Q: The target is a phage XkdN-like protein, and the binder is a nanobody.

Target sequence: MTQGFDEELESKEEEDKVVSLEEKKKRRPFAYWEVGGQTYKMKLTTQNICRLEDKFKTSLLNVLFGAGSVPPLSVMLTITQAAMLPYNHKIKYEGVQALFDKYCEEGGTQMTFMTDVFMEIYKVSGFFTEDQAEEMDKRLEEAKDQM

Starting design: EVQLVESGGGVVQPGGSLRLSCAASGFTFDDQPVYWYRQAAGIERELIASIIFFGLKYYVKSVKGRFTISRDNSENTMYLQMNSLRAEDTGLYYCAKSDFALIWLLGKDAIDYLYWGQGTLVTVSS

A model of the two together, with the target as the first chain:
């Protein structure tokens, strides 16, 4: 019986296979957050998804679709931090909180953050098919028009 | 344990009105996302109305302005008031609830994540 999950060595051995996958299908490559005169690129890596799920003791799909109304702001900002880290390697949680404060000063709300920033992270990070992401966009737009 | 029981379906002429009820047991509606779905013969169940996050009400285009979803938390009951009924509104109407606040965004892909009632038949015909 093999112990085929040598995570310590996996990243070095998979490099060549990743190249062949890149020539194929495209998804929207990144989510972007415009705030404070800057544009922040965001995408969750598989590693950071797993770390977040260990932290929350549940799947990130359950965080997004979970019981109650919407995820708490602290949870949304933690996931946003994790999505920003590959492209902003020094970003701290307190820094993300400060960006959210600026976002609100610029007219944002927790509701618009969830729909326009947070959910976009999921759409580019492999949680949904293109058809599902398009359906989500359509239904959110319909809901906004009915408000 | 979770149970939803619809009632209020029947036969009505075009232009008429019906009020559907959904009584819940095993949970309270309170802050839970709640939905009405409709199934016409030969097609999958489709969302038609919901009470979603922050108590906002969502309706698909085909029923907006004609249907009103509401909830009475003291009676643990959800309602669908259907006005100006049309022949194409004929179908089996289901109430549904989810543990997931945003699942409705997935449209028909949400169906497997919902708790369902048995349905109540609405027939709109002359």
């Amino acid at each position: 019986m093999t112990q085929g999950f040598d995570e310590e060595l996996e990243s070095k051995e998979e490099e060549d296979k990743v190249v062949s996958l890149e020539e194929k299908k495209k998804r929207r490559p990144f989510a972007y957050w415009e705030v404070g005169g800057q544009t922040y690129k965001m995408k969750l890596t598989t590693q950071n998804i797993c770390r977040l799920e260990d932290k929350f003791k549940t799947s990130l799909l359950n965080v997004l679709f979970g019981a109650g109304s919407v995820p708490p702001l602290s949870v949304m900002l933690t996931i946003t931090q994790a999505a920003m880290l590959p492209y902003n390697h020094k970003i701290k949680y307190e820094g993300v909180q400060a960006l959210f404060d600026k976002y609100c000063e610029e007219g944002g709300t927790q509701m618009t953050f969830m729909t326009d920033v947070f959910m976009e992270i999921y759409k580019v990070s492999g949680f949904f098919t293109e058809d599902q992401a398009e359906e989500m966009d359509k239904r959110l737009e319909e809901a906004k028009d009915q408000m | 344990e979770v149970q939803l029981v619809e009632s209020g379906g029947g036969v009505v002429q075009p232009g008429g009105s019906l009020r559907l009820s959904c009584a819940a047991s095993g949970f309270t509606f309170d802050d839970q996302p709640v939905y009405w779905y409709r199934q016409a013969a030969g097609i999958e169940r489709e969302l038609i109305a919901s009470i979603i996050f922050f108590g906002l009400k969502y309706y698909v285009k085909s029923v907006k302005g004609r249907f009103t979803i509401s909830r009475d938390n003291s009676e643990n009951t959800m309602y669908l008031q259907m006005n100006s009924l049309r022949a194409e509104d004929t179908g089996l109407y289901y109430c549904a609830k989810s543990d997931f606040a945003l699942i409705w965004l997935l449209g028909k892909d949400a169906i497997d994540y919902l708790y369902w009632g048995q349905g109540t038949l609405v027939t709109v015909s002359s």

How does the starting design sit on the target?

A: All structures and binding effects described here are computed predictions, not measurements. Numbering is sequential along each chain, with no antibody scheme.

Two binder loops make most of the contacts. In CDR3, L102, L105 and L106 cover a hydrophobic patch that includes the target's L64, F65, M119, F128, M136 and L140. The binder's D99 and A101 form backbone hydrogen bonds with a target loop at A67 and G66. In CDR2, F53, F54 and L56 lie against another nonpolar area, formed by the target's V70, M111, M114 and M147, while Y58 and Y59 hydrogen-bond to the target helix carrying R139, E142 and Q146.

Q: The first step edits K to T at position 57 in CDR2. What happens?

A: The lysine only grazes the target's Q146. The edit is predicted to be neutral, so the starting design remains the working design, the best so far and the basis for comparison. Threonine makes the same marginal contact, which suggests that neither side chain adds much to the interface.

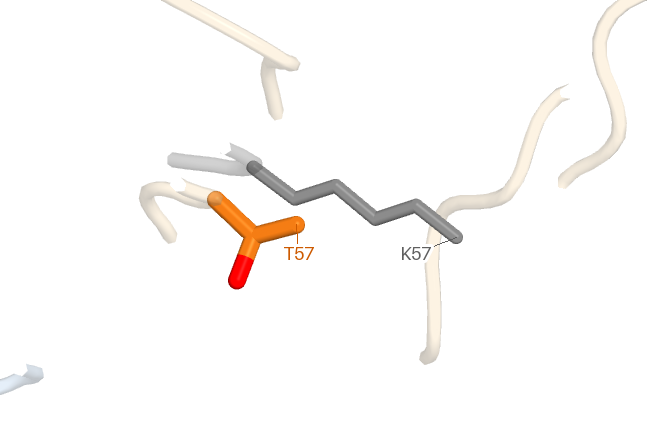
K to T at position 57, with the old side chain gray and the new one orange; target residues, blue in close-ups, are too distant to appear here. Here and below, any dashes link polar atoms that lie close in one sampled model; the description keeps to bonds found in a majority of the models.

Q: What about G to L at position 107 in CDR3?

A: The glycine brushes the target's E135 and R139. Leucine is predicted to be beneficial and enters the working design. It hardly reaches R139 itself, but contacts shift elsewhere. The binder's F54 gains the target's V70 and M114, and A101 gains a backbone hydrogen bond to the target's A67, while the binder's F53 and Y58 lose some contacts. Replacing a flexible glycine may restrain CDR3, though the leucine's own contacts do not explain the gain.

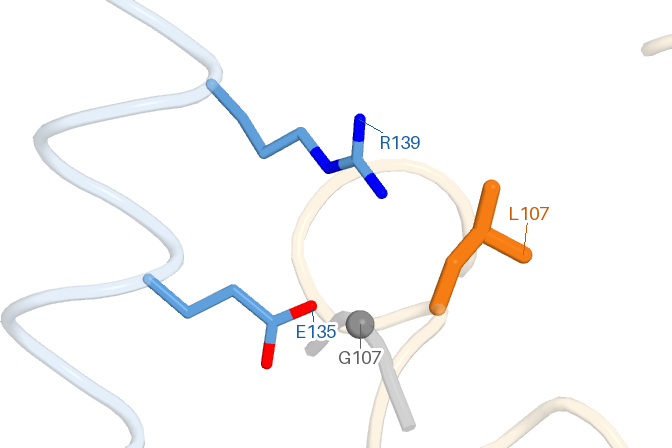
G to L at position 107, with the target's E135 and R139.

Q: And W to Y at position 104, in the same loop?

A: The tryptophan rests against the target's R139 and A143. This edit is predicted to be neutral and is not kept. Tyrosine still lies against R139 and adds a hydrogen bond to the target's E142, but the binder's Y58 loses its own bond to that glutamate. The gain and loss may cancel.

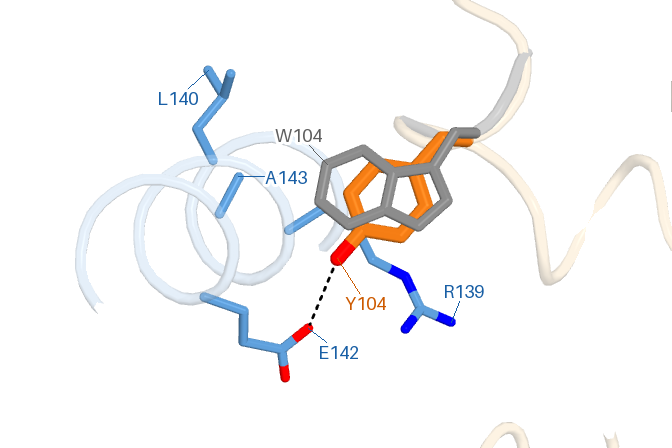
W to Y at position 104, with the target's R139, L140, E142 and A143.

Q: How does L to V at position 105 fare?

A: This CDR3 leucine sits among the target's M119, M136 and L140. Valine is predicted to be strongly deleterious, so leucine stays. The variant has no reliable bound arrangement to inspect. Valine is also hydrophobic, but it is shorter and branches next to the backbone, so it probably cannot fill the same space.

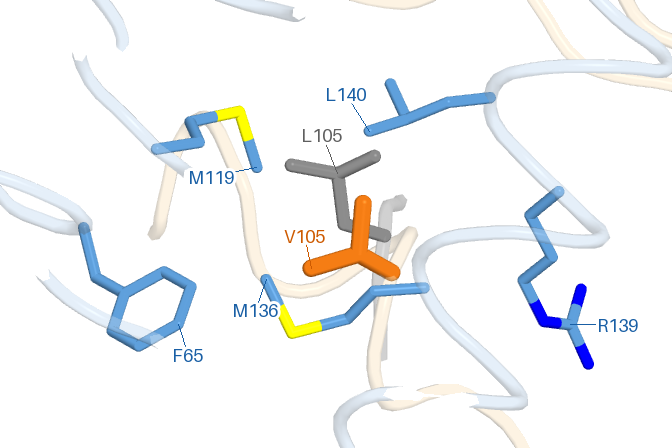
L to V at position 105, with the target's F65, M119, M136 and L140.

Q: What does L to F at neighbouring position 106 do?

A: The leucine contacts the target's F65, F128, Q132 and M136. The predicted effect is neutral, leaving the working design unchanged. Phenylalanine retains only F65, and the binder's I103 loses its contact with that residue. Perhaps the larger ring buries enough surface to compensate.

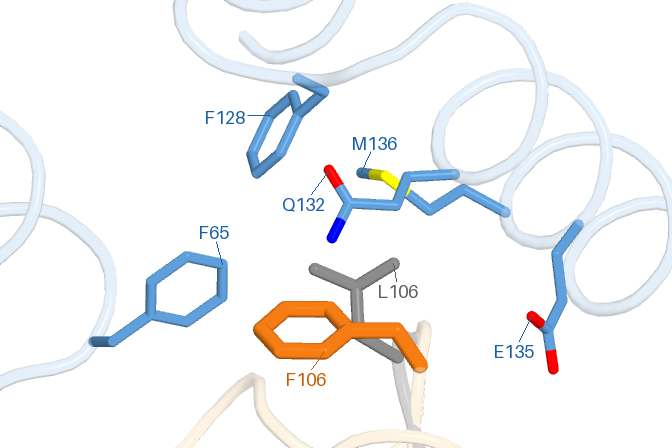
L to F at position 106, with the target's F65, F128, Q132 and M136.

Q: Back in CDR2, what about Y to H at position 59?

A: The tyrosine uses its backbone to hydrogen-bond to the target's Q146. Histidine is predicted to be neutral and is not adopted. It makes the same bond, presumably because a main-chain contact depends little on which ring is attached.

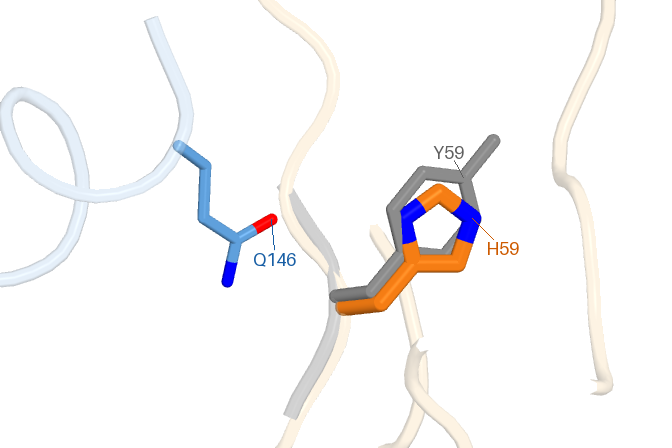
Y to H at position 59, with the target's Q146.

Q: What follows from W to P at position 104?

A: The working design still has tryptophan against the target's R139 and A143. Proline is predicted to be strongly deleterious and is discarded. No dependable placement of the binder emerges. Proline removes the aromatic surface, lacks a backbone NH and restricts the chain's angles, any of which could unsettle this part of CDR3.

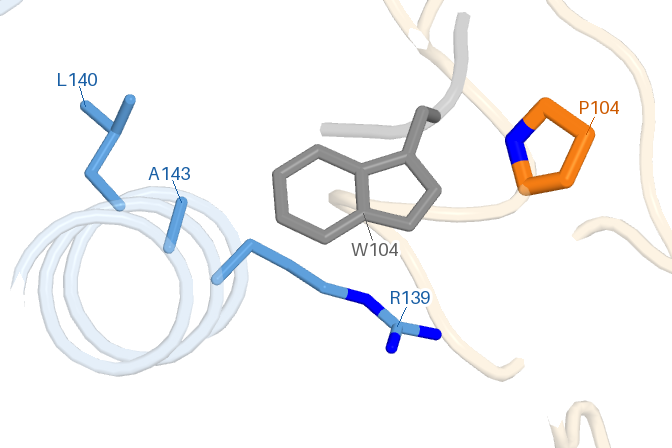
W to P at position 104, laid onto the earlier design's pose, with the target's R139, L140 and A143.

Q: The next step edits L to E at position 102 in CDR3. What is the result?

A: The leucine nestles against the target's L64, F65 and M114. A strongly deleterious effect is predicted, and leucine is retained. The variant's position on the target is uncertain. The likely problem is that glutamate would have to shed water to enter a nonpolar patch that offers its charge no partner.

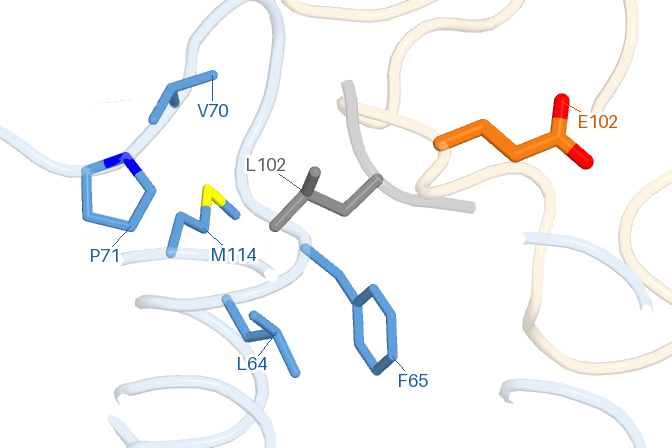
L to E at position 102, with the target's L64, F65, V70, P71 and M114.

Q: And F to R at position 100?

A: This CDR3 phenylalanine lies against the target's F65 and G66. Arginine is predicted to be beneficial and joins L107 in the working design. It keeps both contacts and adds a hydrogen bond to the backbone of F65. Nearby, the binder's A101 trades its backbone bond with the target's A67 for one with G68, and L102 gains the target's V70. Arginine plausibly suits the site because its long stem can pack while its tip donates a hydrogen bond.

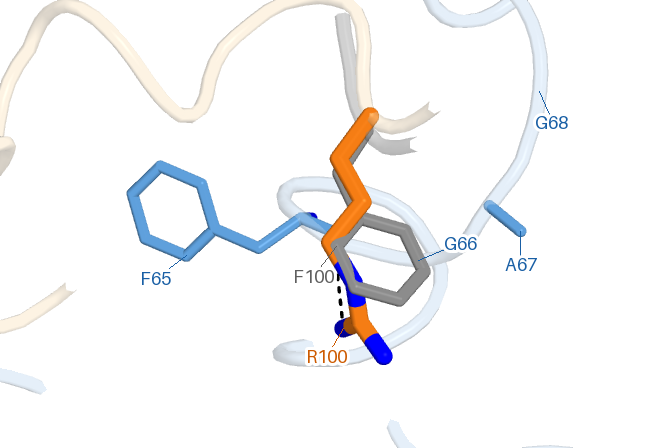
F to R at position 100, with the target's F65, G66, A67 and G68.

Q: What happens with Y to S at position 59?

A: The tyrosine still has its backbone bond to the target's Q146. Serine is predicted to be neutral, so tyrosine remains. The bond survives with no ring at all, supporting the idea that the main chain does the work here.

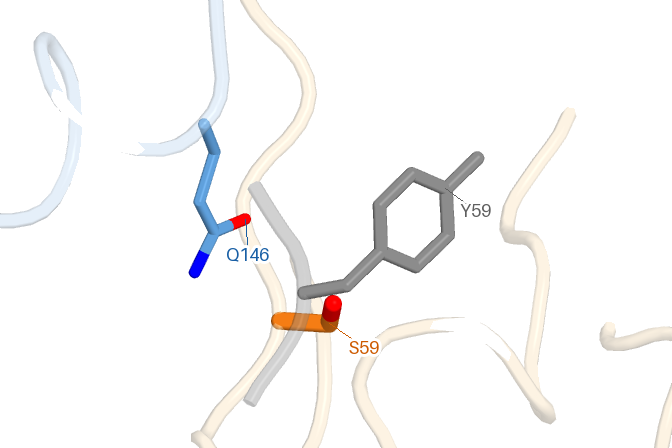
Y to S at position 59, with the target's Q146.

Q: How about R to Y at position 100?

A: The arginine touches the target's F65 and G66 and bonds to the F65 backbone. Replacing it with tyrosine is predicted to be deleterious, so arginine stays. Tyrosine preserves the packing but not the hydrogen bond, and the binder's A101 and L102 lose their contacts with the target's G68 and V70. Both aromatic residues trail arginine, which suggests that its bond helps seat CDR3 against the target loop.

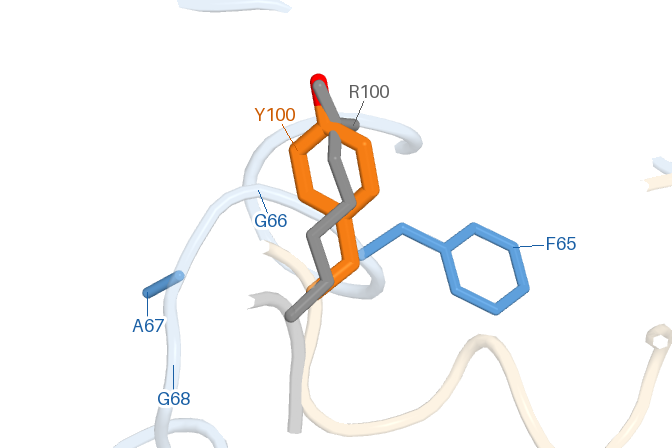
R to Y at position 100, with the target's F65, G66, A67 and G68.

Q: What does W to Y at position 104 do in the current working design?

A: Here the tryptophan lies against the target's R139 and A143, with a backbone hydrogen bond to R139. This time the edit is predicted to be beneficial, and it is carried forward. Tyrosine again rests on R139 and bonds to the target's E142. The binder's F53 and L56 gain the target's A143, and L56 also reaches its Q146, which the binder's Y58, Y59 and K64 release.

The only sequence difference from the earlier, neutral attempt is R100, so an edit's value can depend on its background. One possible reason is that Y58 now has no bond to E142 to lose.

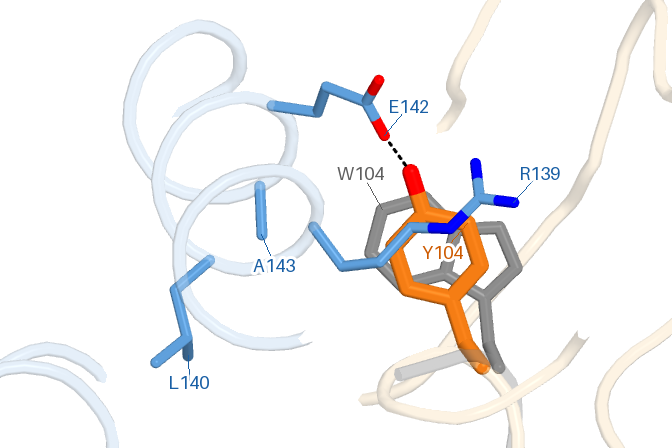
W to Y at position 104, with the target's R139, L140, E142 and A143.

Q: Over in CDR1, what about Q to Y at position 32?

A: The glutamine has no consistent contact with the target. Tyrosine is predicted to be deleterious and is left out. It reaches the target's G68, but the binder's Y104 loses its bond to the target's E142, and CDR2 contacts rearrange. The added contact may tilt the binder away from more useful ones.

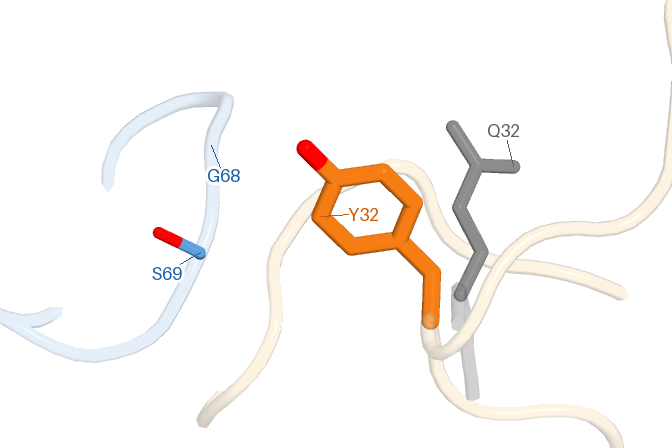
Q to Y at position 32, with the target's G68 and S69.

Q: How does Y to I at position 58 turn out?

A: By now this CDR2 tyrosine simply leans on the target's E142, without a hydrogen bond. The edit is predicted to be beneficial, and the working design takes it up. Isoleucine contacts both E142 and Q146, and the binder's F54 gains the target's M147, although L56 and I103 lose the target's M111 and F65, respectively. With Y104 supplying the bond to E142, a more compact side chain may fit better along the helix.

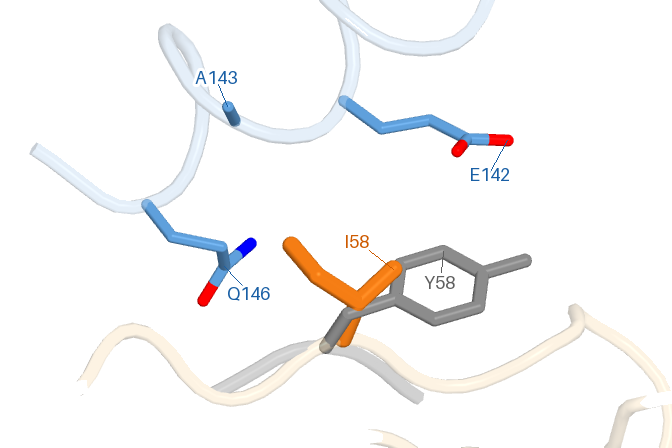
Y to I at position 58, with the target's E142, A143 and Q146.

Q: And K to Y at position 57?

A: The lysine still only skims the target's Q146. Tyrosine is predicted to be strongly deleterious, so lysine is kept. The variant cannot be placed with confidence, and the contacts do not explain why. Since threonine is tolerated in the starting design, the bulky ring may be disturbing CDR2.

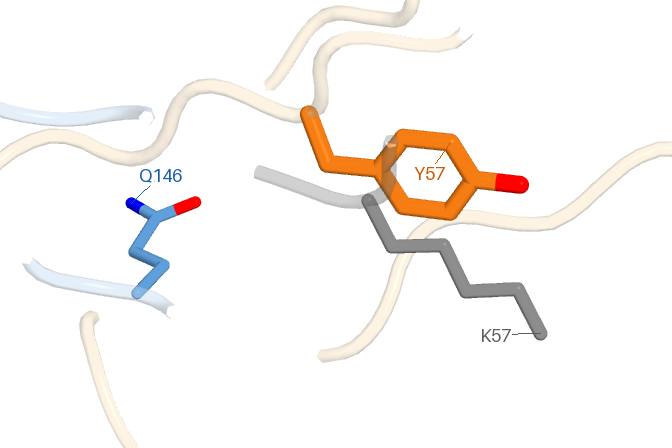
K to Y at position 57, with the target's Q146.

Q: What about L to F at position 56?

A: This CDR2 leucine fits against the target's A143, Q146 and M147. The edit is predicted to be strongly deleterious and is dropped. Phenylalanine keeps M147 but exchanges the other two for M111. The binder's F53, F54 and L105 lose the target's A143, M147 and R139, respectively, while its I58, Y59 and K64 gain helix contacts. The ring probably pushes its neighbours into a poorer fit.

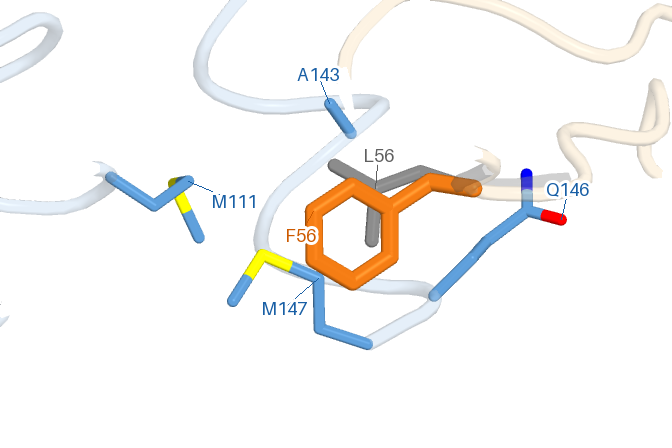
L to F at position 56, with the target's M111, A143, Q146 and M147.

Q: Which design comes out best overall?

A: The best combines Y to I at position 58, F to R at position 100, W to Y at position 104 and G to L at position 107. Together they are predicted to be strongly beneficial relative to the start, and the interface is modelled with confidence.

Final design: EVQLVESGGGVVQPGGSLRLSCAASGFTFDDQPVYWYRQAAGIERELIASIIFFGLKIYVKSVKGRFTISRDNSENTMYLQMNSLRAEDTGLYYCAKSDRALIYLLLKDAIDYLYWGQGTLVTVSS

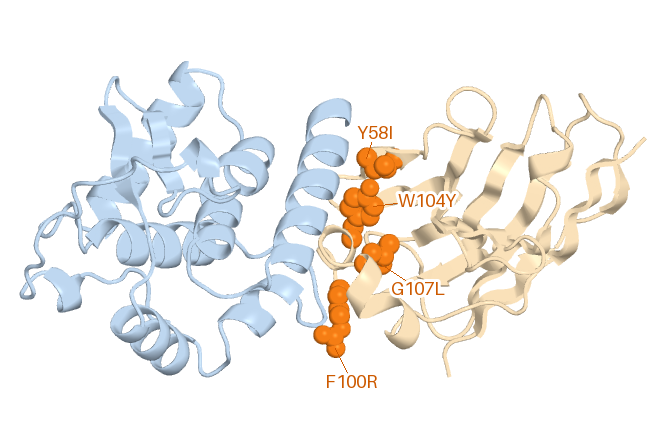
The whole final complex, with the target pale blue, the binder pale orange and the side chains that differ from the start as orange spheres.

Q: So what does this target want from a binder?

A: The predictions favor leucines at binder positions 102 and 105 against the target's hydrophobic patch, with leucine or phenylalanine at 106. Beside that core, they favor side chains that both pack and hydrogen-bond: arginine at 100 for the target's F65 backbone and, with that arginine present, tyrosine at 104 for its R139 and E142. Leucine is preferred to glycine at 107, possibly for loop shape. In CDR2, F53 and F54 cover nonpolar surface, and aliphatic residues at 56 and 58 suit the target helix, while 59 tolerates varied side chains.

The predictions argue against a negative charge at 102, a shorter side chain at 105, proline at 104, and the aromatic rings tried at 32, 56, 57 and 100.